# Side-chain swaps in a minibinder against UPF0179 protein GKC02_05695

The target was the archaeal UPF0179 protein GKC02_05695.

Target sequence: MVIITLIGEHQAKEGEEFVYRGPLTDCRECRLKAVCFNLDPGCAYKIKGIREVKHECRIHEDGVRVVEVEKIPVQCAIASKFAIEGSMITLGESKCENISCAQYRLCHPHGMLKNSKWRVASIYGDIDCPDKMKMIKVDLE

Starting minibinder sequence: NEEEVRRVFREVRRLIRSDYKKMKRLVIRLAEKNGLDFEKLLKEIYKNNTDAQYDADIMEDIVILIAQILAARKKAKENQ

Folding the sequences together gives this model.
Amino acid sequence: MVIITLIGEHQAKEGEEFVYRGPLTDCRECRLKAVCFNLDPGCAYKIKGIREVKHECRIHEDGVRVVEVEKIPVQCAIASKFAIEGSMITLGESKCENISCAQYRLCHPHGMLKNSKWRVASIYGDIDCPDKMKMIKVDLE
Amino acid sequence: NEEEVRRVFREVRRLIRSDYKKMKRLVIRLAEKNGLDFEKLLKEIYKNNTDAQYDADIMEDIVILIAQILAARKKAKENQ
């Protein structure tokens, strides 16, 4: 299903993926919010098409561009004990604060909602955790 | 300086929904203090798919990149 939304000019590339964080404080009075706020916070999307329409935006320095997006699974790392295909899990905030970790964004996806519920759709395998935690890369739906 | 990076990261996360301009200033200063070129870091982030939606998300990712660079520099010096 293709959805029309707005994204920052620098992120508006066909095939690029993003996680929708939800509105920011400056967005509360924006006249474009019906177009920008039509996505689900914490969910991931892939840009399928780019339109020529652009608008100025207070939170994107070079404005926003109209794009076509499709919802996709969130890819992240979860503890191996929860990585059971088809199961439902509740995501919590990771306690790992290793900012320099090459796998940081798998364990801390952008815009992840605390206490959100997800189905484990796909299991890929272990990630290389510097702290030797047993973490598994998965798709969540 | 790992403590400074961690402090800036916490502040950036606190500001992400409300004060982009202050976030950006903190990240630029962090880069400069560590001898890093903010614009080069920004270009590197834009080259990679970061799953970022907002410019504020990009600032957070730049701090992570700085942390990774500093950790790599420290490891390289420990092997000398």

All structures and binding outcomes described here came from computational prediction, and none was measured.

## Trial 1: p.Val5Thr and p.Ala52Met

Predicted affinity fell relative to the starting design, which served as the first template. Binder Met52 lay against target His110, as alanine had, and binder Thr5 only grazed target Ile99. The backbone hydrogen bond from binder Asp51 to target Val19 disappeared, so the longer side chain may have disturbed its loop.

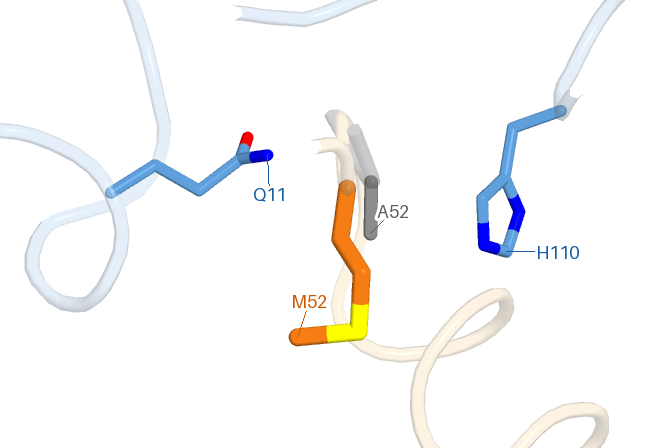
The p.Ala52Met swap beside target Gln11 and His110, with the old side chain gray, the new one orange and target residues blue. Dashes in these pictures mark polar contacts in a single prediction; the description keeps to bonds found in a majority of the models.

## Trial 2: p.Tyr54Ile and p.Asp55Asn

This variant was predicted to bind more weakly. Binder Tyr54 had spanned target Arg21, Gly22, Leu24, Ile59 and His60 and hydrogen-bonded to the Gly22 backbone, whereas isoleucine reached only Leu24 and His60. Binder Asn55 removed a negative charge near target Glu61, but any relief apparently did not make up for the lost contacts.

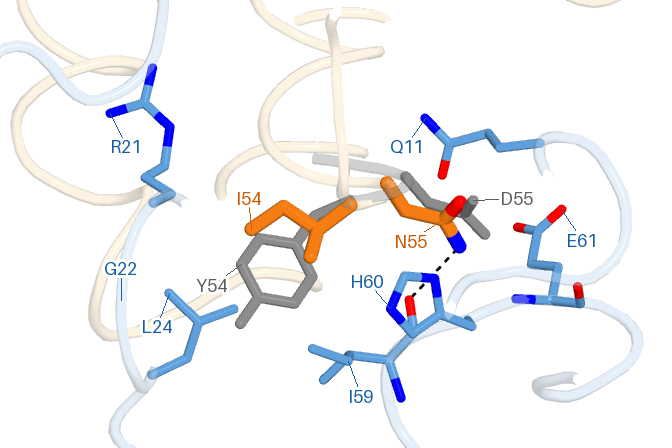
The p.Tyr54Ile and p.Asp55Asn swaps with target Leu24, Ile59 and His60.

## Trial 3: p.Tyr54Gln and p.Asp55Tyr

Predicted affinity decreased with these swaps. Neither new residue held a stable contact, the binder shifted, and its Arg13 lost a salt bridge to target Glu93. An aromatic ring placed one position later seemed no substitute for binder Tyr54.

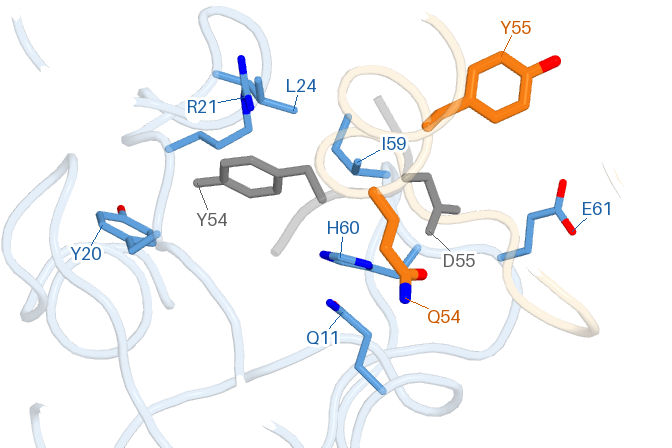
Target Arg21, Leu24 and His60 around p.Tyr54Gln and p.Asp55Tyr.

## Trial 4: p.Lys24His and p.Ile64Val

Predicted affinity fell sharply. Binder Lys24 had formed a salt bridge with target Glu61, which the shorter, mostly neutral histidine did not replace. Binder Val64, one carbon smaller than isoleucine, still met target Tyr104 but no longer Ile99. Either loss could have driven the result.

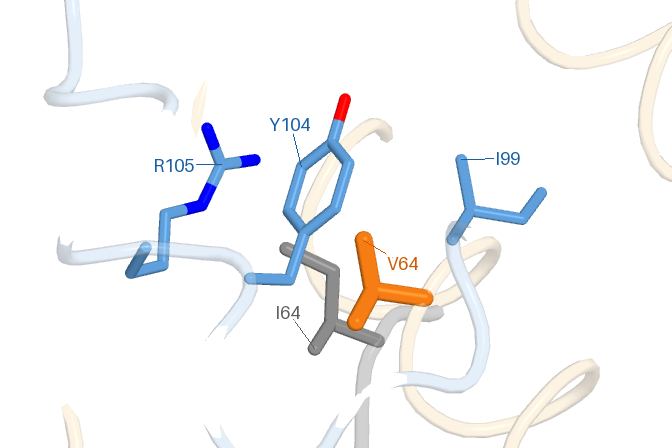
The p.Ile64Val swap near target Ile99 and Tyr104.

## Trial 5: p.Val5Leu and p.Ala67Leu

With both leucines, the design was predicted to bind more weakly. Binder position 5 stayed out of contact, and Leu67 met the same target residues as alanine, Ile99 and Ser100. Binder Arg6 left target Ile99 and binder Arg13 left target Glu93, suggesting that the added bulk displaced the first helix.

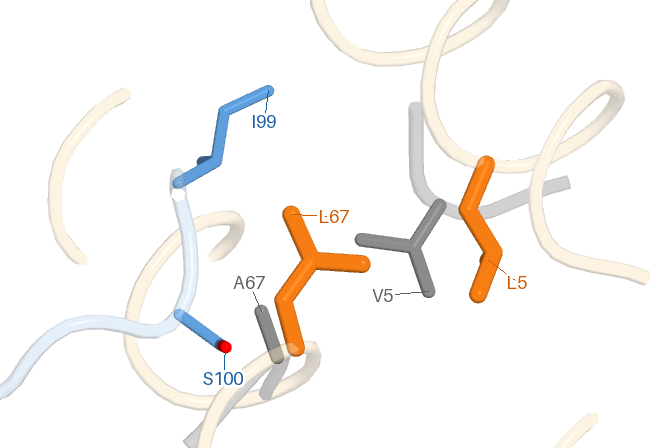
The p.Ala67Leu and p.Val5Leu swaps with target Ile99 and Ser100.

## Trial 6: p.Asp55Thr and p.Ile58Val

The pair decreased predicted affinity. Binder Asp55 had rested on target His60 and hydrogen-bonded to the Glu61 backbone, but threonine merely skimmed that patch. Binder Val58 lost isoleucine's faint contact with target Gln11. Both sites appeared to fit more loosely.

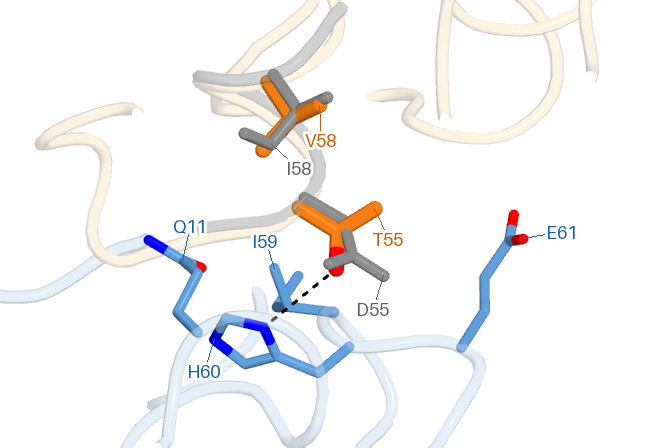
Target Gln11, His60 and Glu61 near p.Asp55Thr and p.Ile58Val.

## Trial 7: p.Asp55Thr and p.Ile58Phe

Predicted affinity fell here too. Binder Thr55 again made only glancing contact, and Phe58, despite its size, just brushed target Gln11. Binder Tyr20 also parted from target Glu61. Threonine, shared with the previous trial, was a plausible cause but was never tested alone.

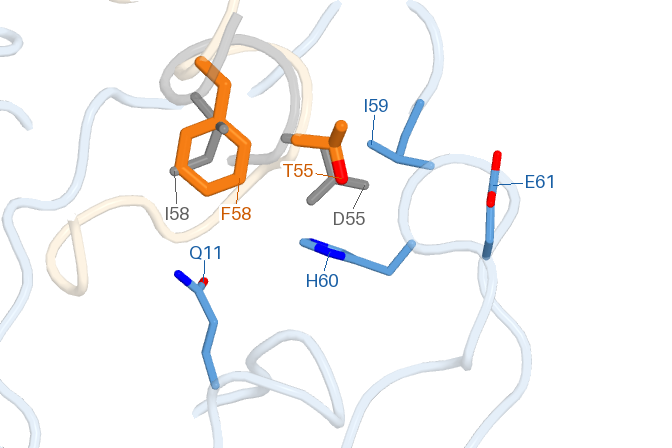
The p.Asp55Thr and p.Ile58Phe swaps beside target Gln11, Ile59 and His60.

## Trial 8: p.Ile16Asn and p.Asp55Pro

Predicted affinity rose, and both swaps entered the template. Binder Pro55 settled against target Ile59 and His60 without placing a like charge beside Glu61. Proline often suits the start of a helix, and here it may have stiffened the beginning of the fourth. Binder Asn16 gave up isoleucine's contact with target Arg21, while binder Arg10 gained a salt bridge to target Glu97. The swaps' contributions could not be separated.

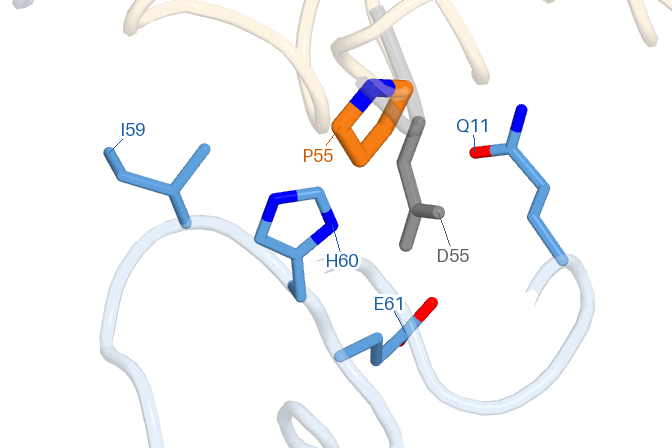
The p.Asp55Pro swap with target Ile59, His60 and Glu61.

## Trial 9: p.Tyr54Ser and p.Pro55Asp

Against the new template, predicted affinity decreased. The restored binder Asp55 hydrogen-bonded to target His10 and Gln11 but brought its charge back beside Glu61. Binder Ser54 lost tyrosine's packing and its bond to target Gly22. The added polar contacts apparently could not replace the two rings.

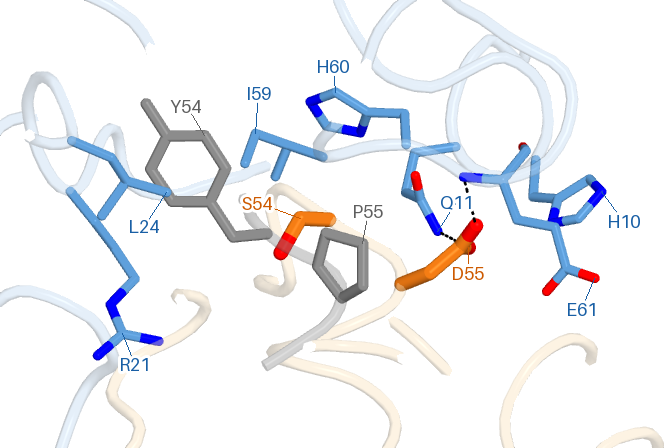
Target His10, Gln11 and Glu61 around p.Tyr54Ser and p.Pro55Asp.

## Trial 10: p.Asp51Gly and p.Ala67Ser

This design was predicted to bind more tightly and became the template. Binder Gly51 kept the backbone bond to target Val19, while binder Gln53 took over aspartate's contact with target Phe18. Binder Ser67 retained alanine's packing and added a hydrogen bond to the target Ser100 backbone. Binder Asn16 and Asn49 gained bonds to target Arg21 and Glu16, respectively. Glycine's backbone freedom, serine's small polar side chain, or both may have helped.

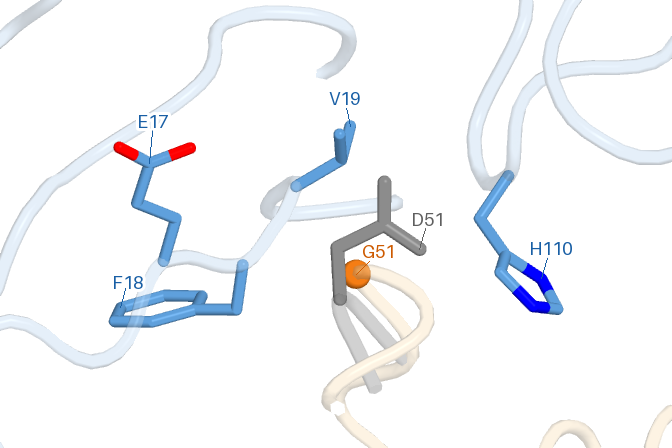
The p.Asp51Gly swap beside target Phe18 and Val19.

## Trial 11: p.Arg6Leu and p.Phe9Tyr

Predicted affinity was essentially unchanged, so the template stayed. Binder Leu6 leaned on target Ile99 as arginine had. Binder Tyr9 preserved the ring's contacts with target Ile99 and Tyr104 and added a hydrogen bond to the latter, without evident net benefit.

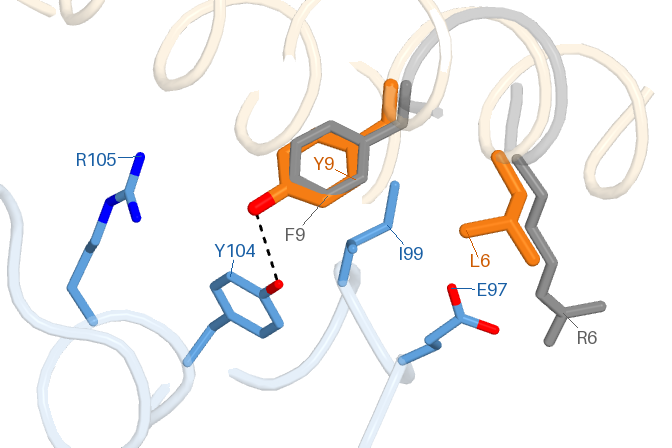
The p.Phe9Tyr and p.Arg6Leu swaps near target Ile99 and Tyr104.

## Trial 12: p.Arg17Lys and p.Ala52Leu

A large fall in predicted affinity followed. Binder Lys17 lost arginine's packing against target Arg21, and binder Leu52 only reproduced alanine's contacts with target Gln11 and His110. As with methionine at this site, the neighboring backbone bond to target Val19 vanished, suggesting that the loop accommodated bulk poorly.

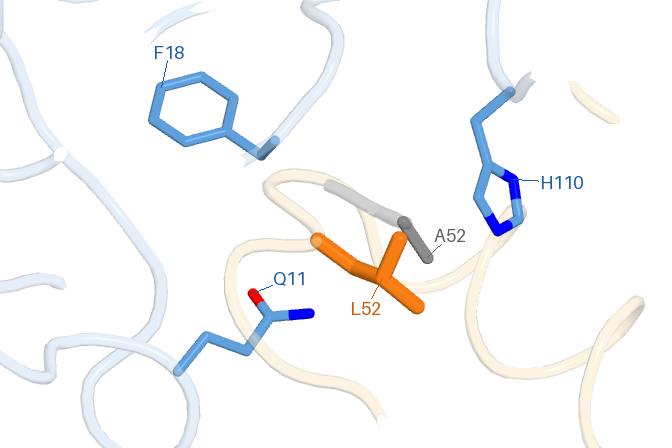
Target Gln11, Phe18 and His110 around p.Ala52Leu.

## Trial 13: p.Gly51Ser and p.Pro55Val

The variant was predicted to bind much more weakly. Binder Ser51 maintained the bond to target Val19, although binder Asn49 lost its bond to target Glu16. Binder Val55 scarcely reached target Ile59 and left His60. Losing proline's fit or glycine's flexibility could have been responsible.

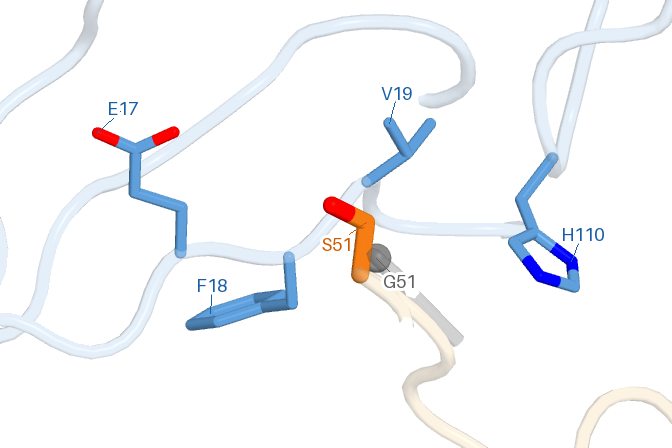
The p.Gly51Ser swap with target Glu17, Phe18 and Val19.

## Trial 14: p.Phe9Ile and p.Ile58Ser

Predicted affinity decreased steeply. Binder Ile9 held on to target Ile99 but not Tyr104, which both aromatic residues had reached. Binder Ser58 lost only a marginal contact with target Gln11, though a small polar residue might also have destabilized the binder's own fold.

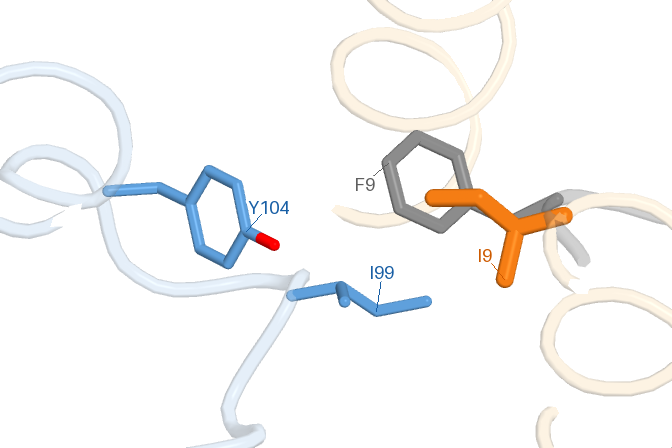
The p.Phe9Ile swap beside target Ile99 and Tyr104.

## Trial 15: p.Phe9Asn and p.Asp61Leu

Together these swaps greatly decreased predicted affinity. Binder Asn9 also fell short of target Tyr104. Binder Asp61 had made a salt bridge with target Arg105 and a hydrogen bond with His110, neither of which leucine could supply. Both losses probably mattered.

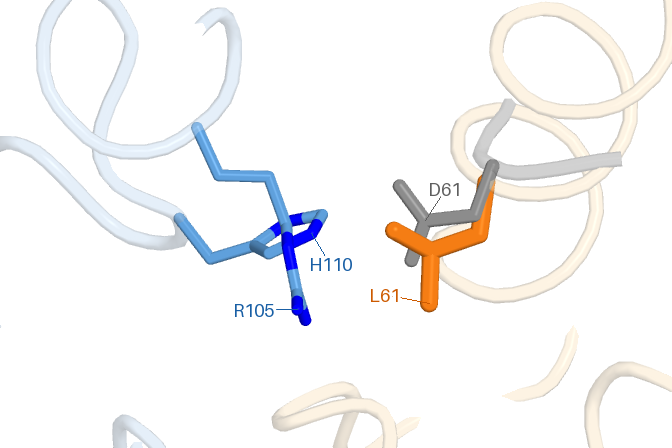
Target Arg105 and His110 near p.Asp61Leu.

## Trial 16: p.Tyr54Trp and p.Asp61Gln

Predicted affinity fell far below the template's. Binder Trp54 kept the bond to target Gly22 and spread across Leu24, Cys27, Ile59 and His60, although it left Arg21. Binder Gln61, polar but uncharged, hardly engaged target Arg105 and lost His110. The missing carboxylate seemed the likelier cause, but tryptophan could have contributed.

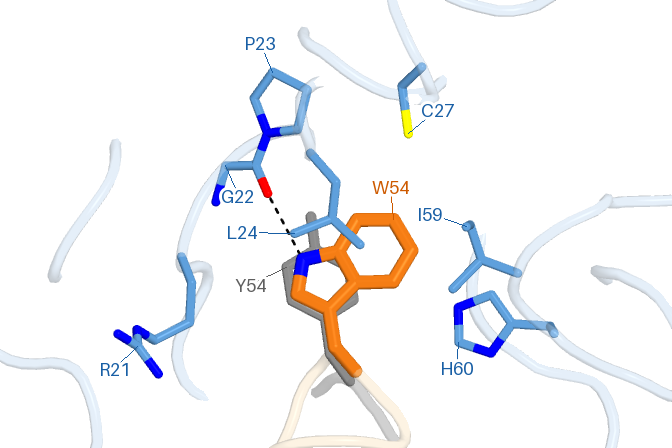
The p.Tyr54Trp swap with target Gly22, Leu24, Cys27 and His60.

## Trial 17: p.Asn16Asp and p.Thr50Ile

Predicted affinity held about level, and neither swap was kept. Binder position 16 traded a hydrogen bond with target Arg21 for one with Thr25. Binder Ile50 packed against target Arg105, where threonine had only grazed His110, while binder Ala52 lost its His110 contact. Gains and losses may have cancelled.

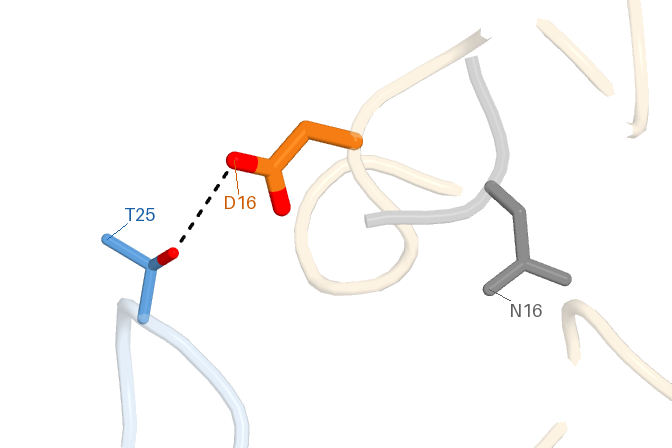
The p.Asn16Asp swap near target Thr25, with the old binder superposed on the new pose.

## Trial 18: p.Arg17Gly and p.Tyr54Asp

The resulting design was predicted to bind more weakly. Binder Asp54 gained a salt bridge to target Arg21 but lost tyrosine's bond to Gly22. Binder Gly17 had no side chain to lay against target Arg21, and binder Gln53 lost its bond to that residue's backbone. The new charge pair apparently did not compensate.

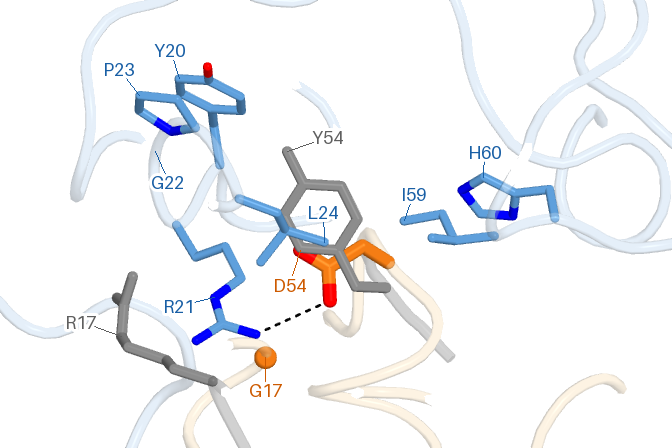
Target Arg21, Gly22 and Leu24 around p.Tyr54Asp and p.Arg17Gly.

## Final design: p.Ile16Asn, p.Asp51Gly, p.Asp55Pro and p.Ala67Ser

The template from trial 10 was the best overall. It was predicted to bind far more tightly than the starting design, and its interface was modelled with confidence.

Final sequence: NEEEVRRVFREVRRLNRSDYKKMKRLVIRLAEKNGLDFEKLLKEIYKNNTGAQYPADIMEDIVILISQILAARKKAKENQ

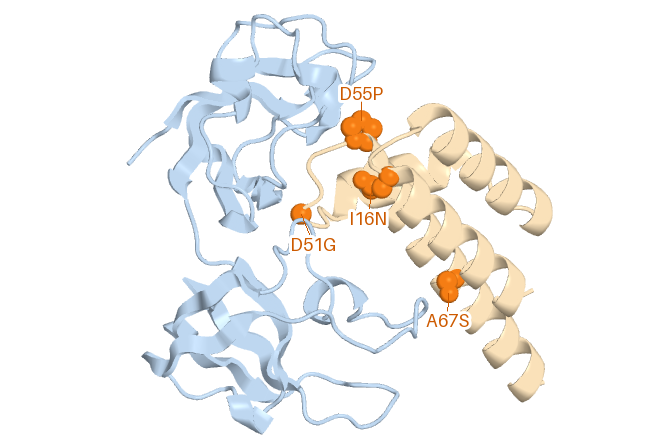
The final complex, with the target pale blue, the binder pale orange and side chains that differ from the start as orange spheres.

## What the predictions favored

Because swaps came in pairs, these preferences remained inferences. At target Ile99 and Tyr104, the predictions favored an aromatic ring at binder position 9, isoleucine at 64 and a small hydrogen-bonding serine at 67. They also favored complementary charges, with binder Asp61 facing target Arg105 and binder Lys24 facing target Glu61.

Around the binder's central contact loop, they favored glycine at 51 opposite target Val19, a small alanine at 52, tyrosine at 54 against target Arg21, Gly22 and Leu24, and proline at 55 against target Ile59 and His60. Binder positions 6, 16 and 50 appeared more tolerant. The changes to avoid in the binder were bulk at 52 or 67, loss of the ring at 9, 54 or 55, a shorter side chain at 64, and loss of charge at 24 or 61.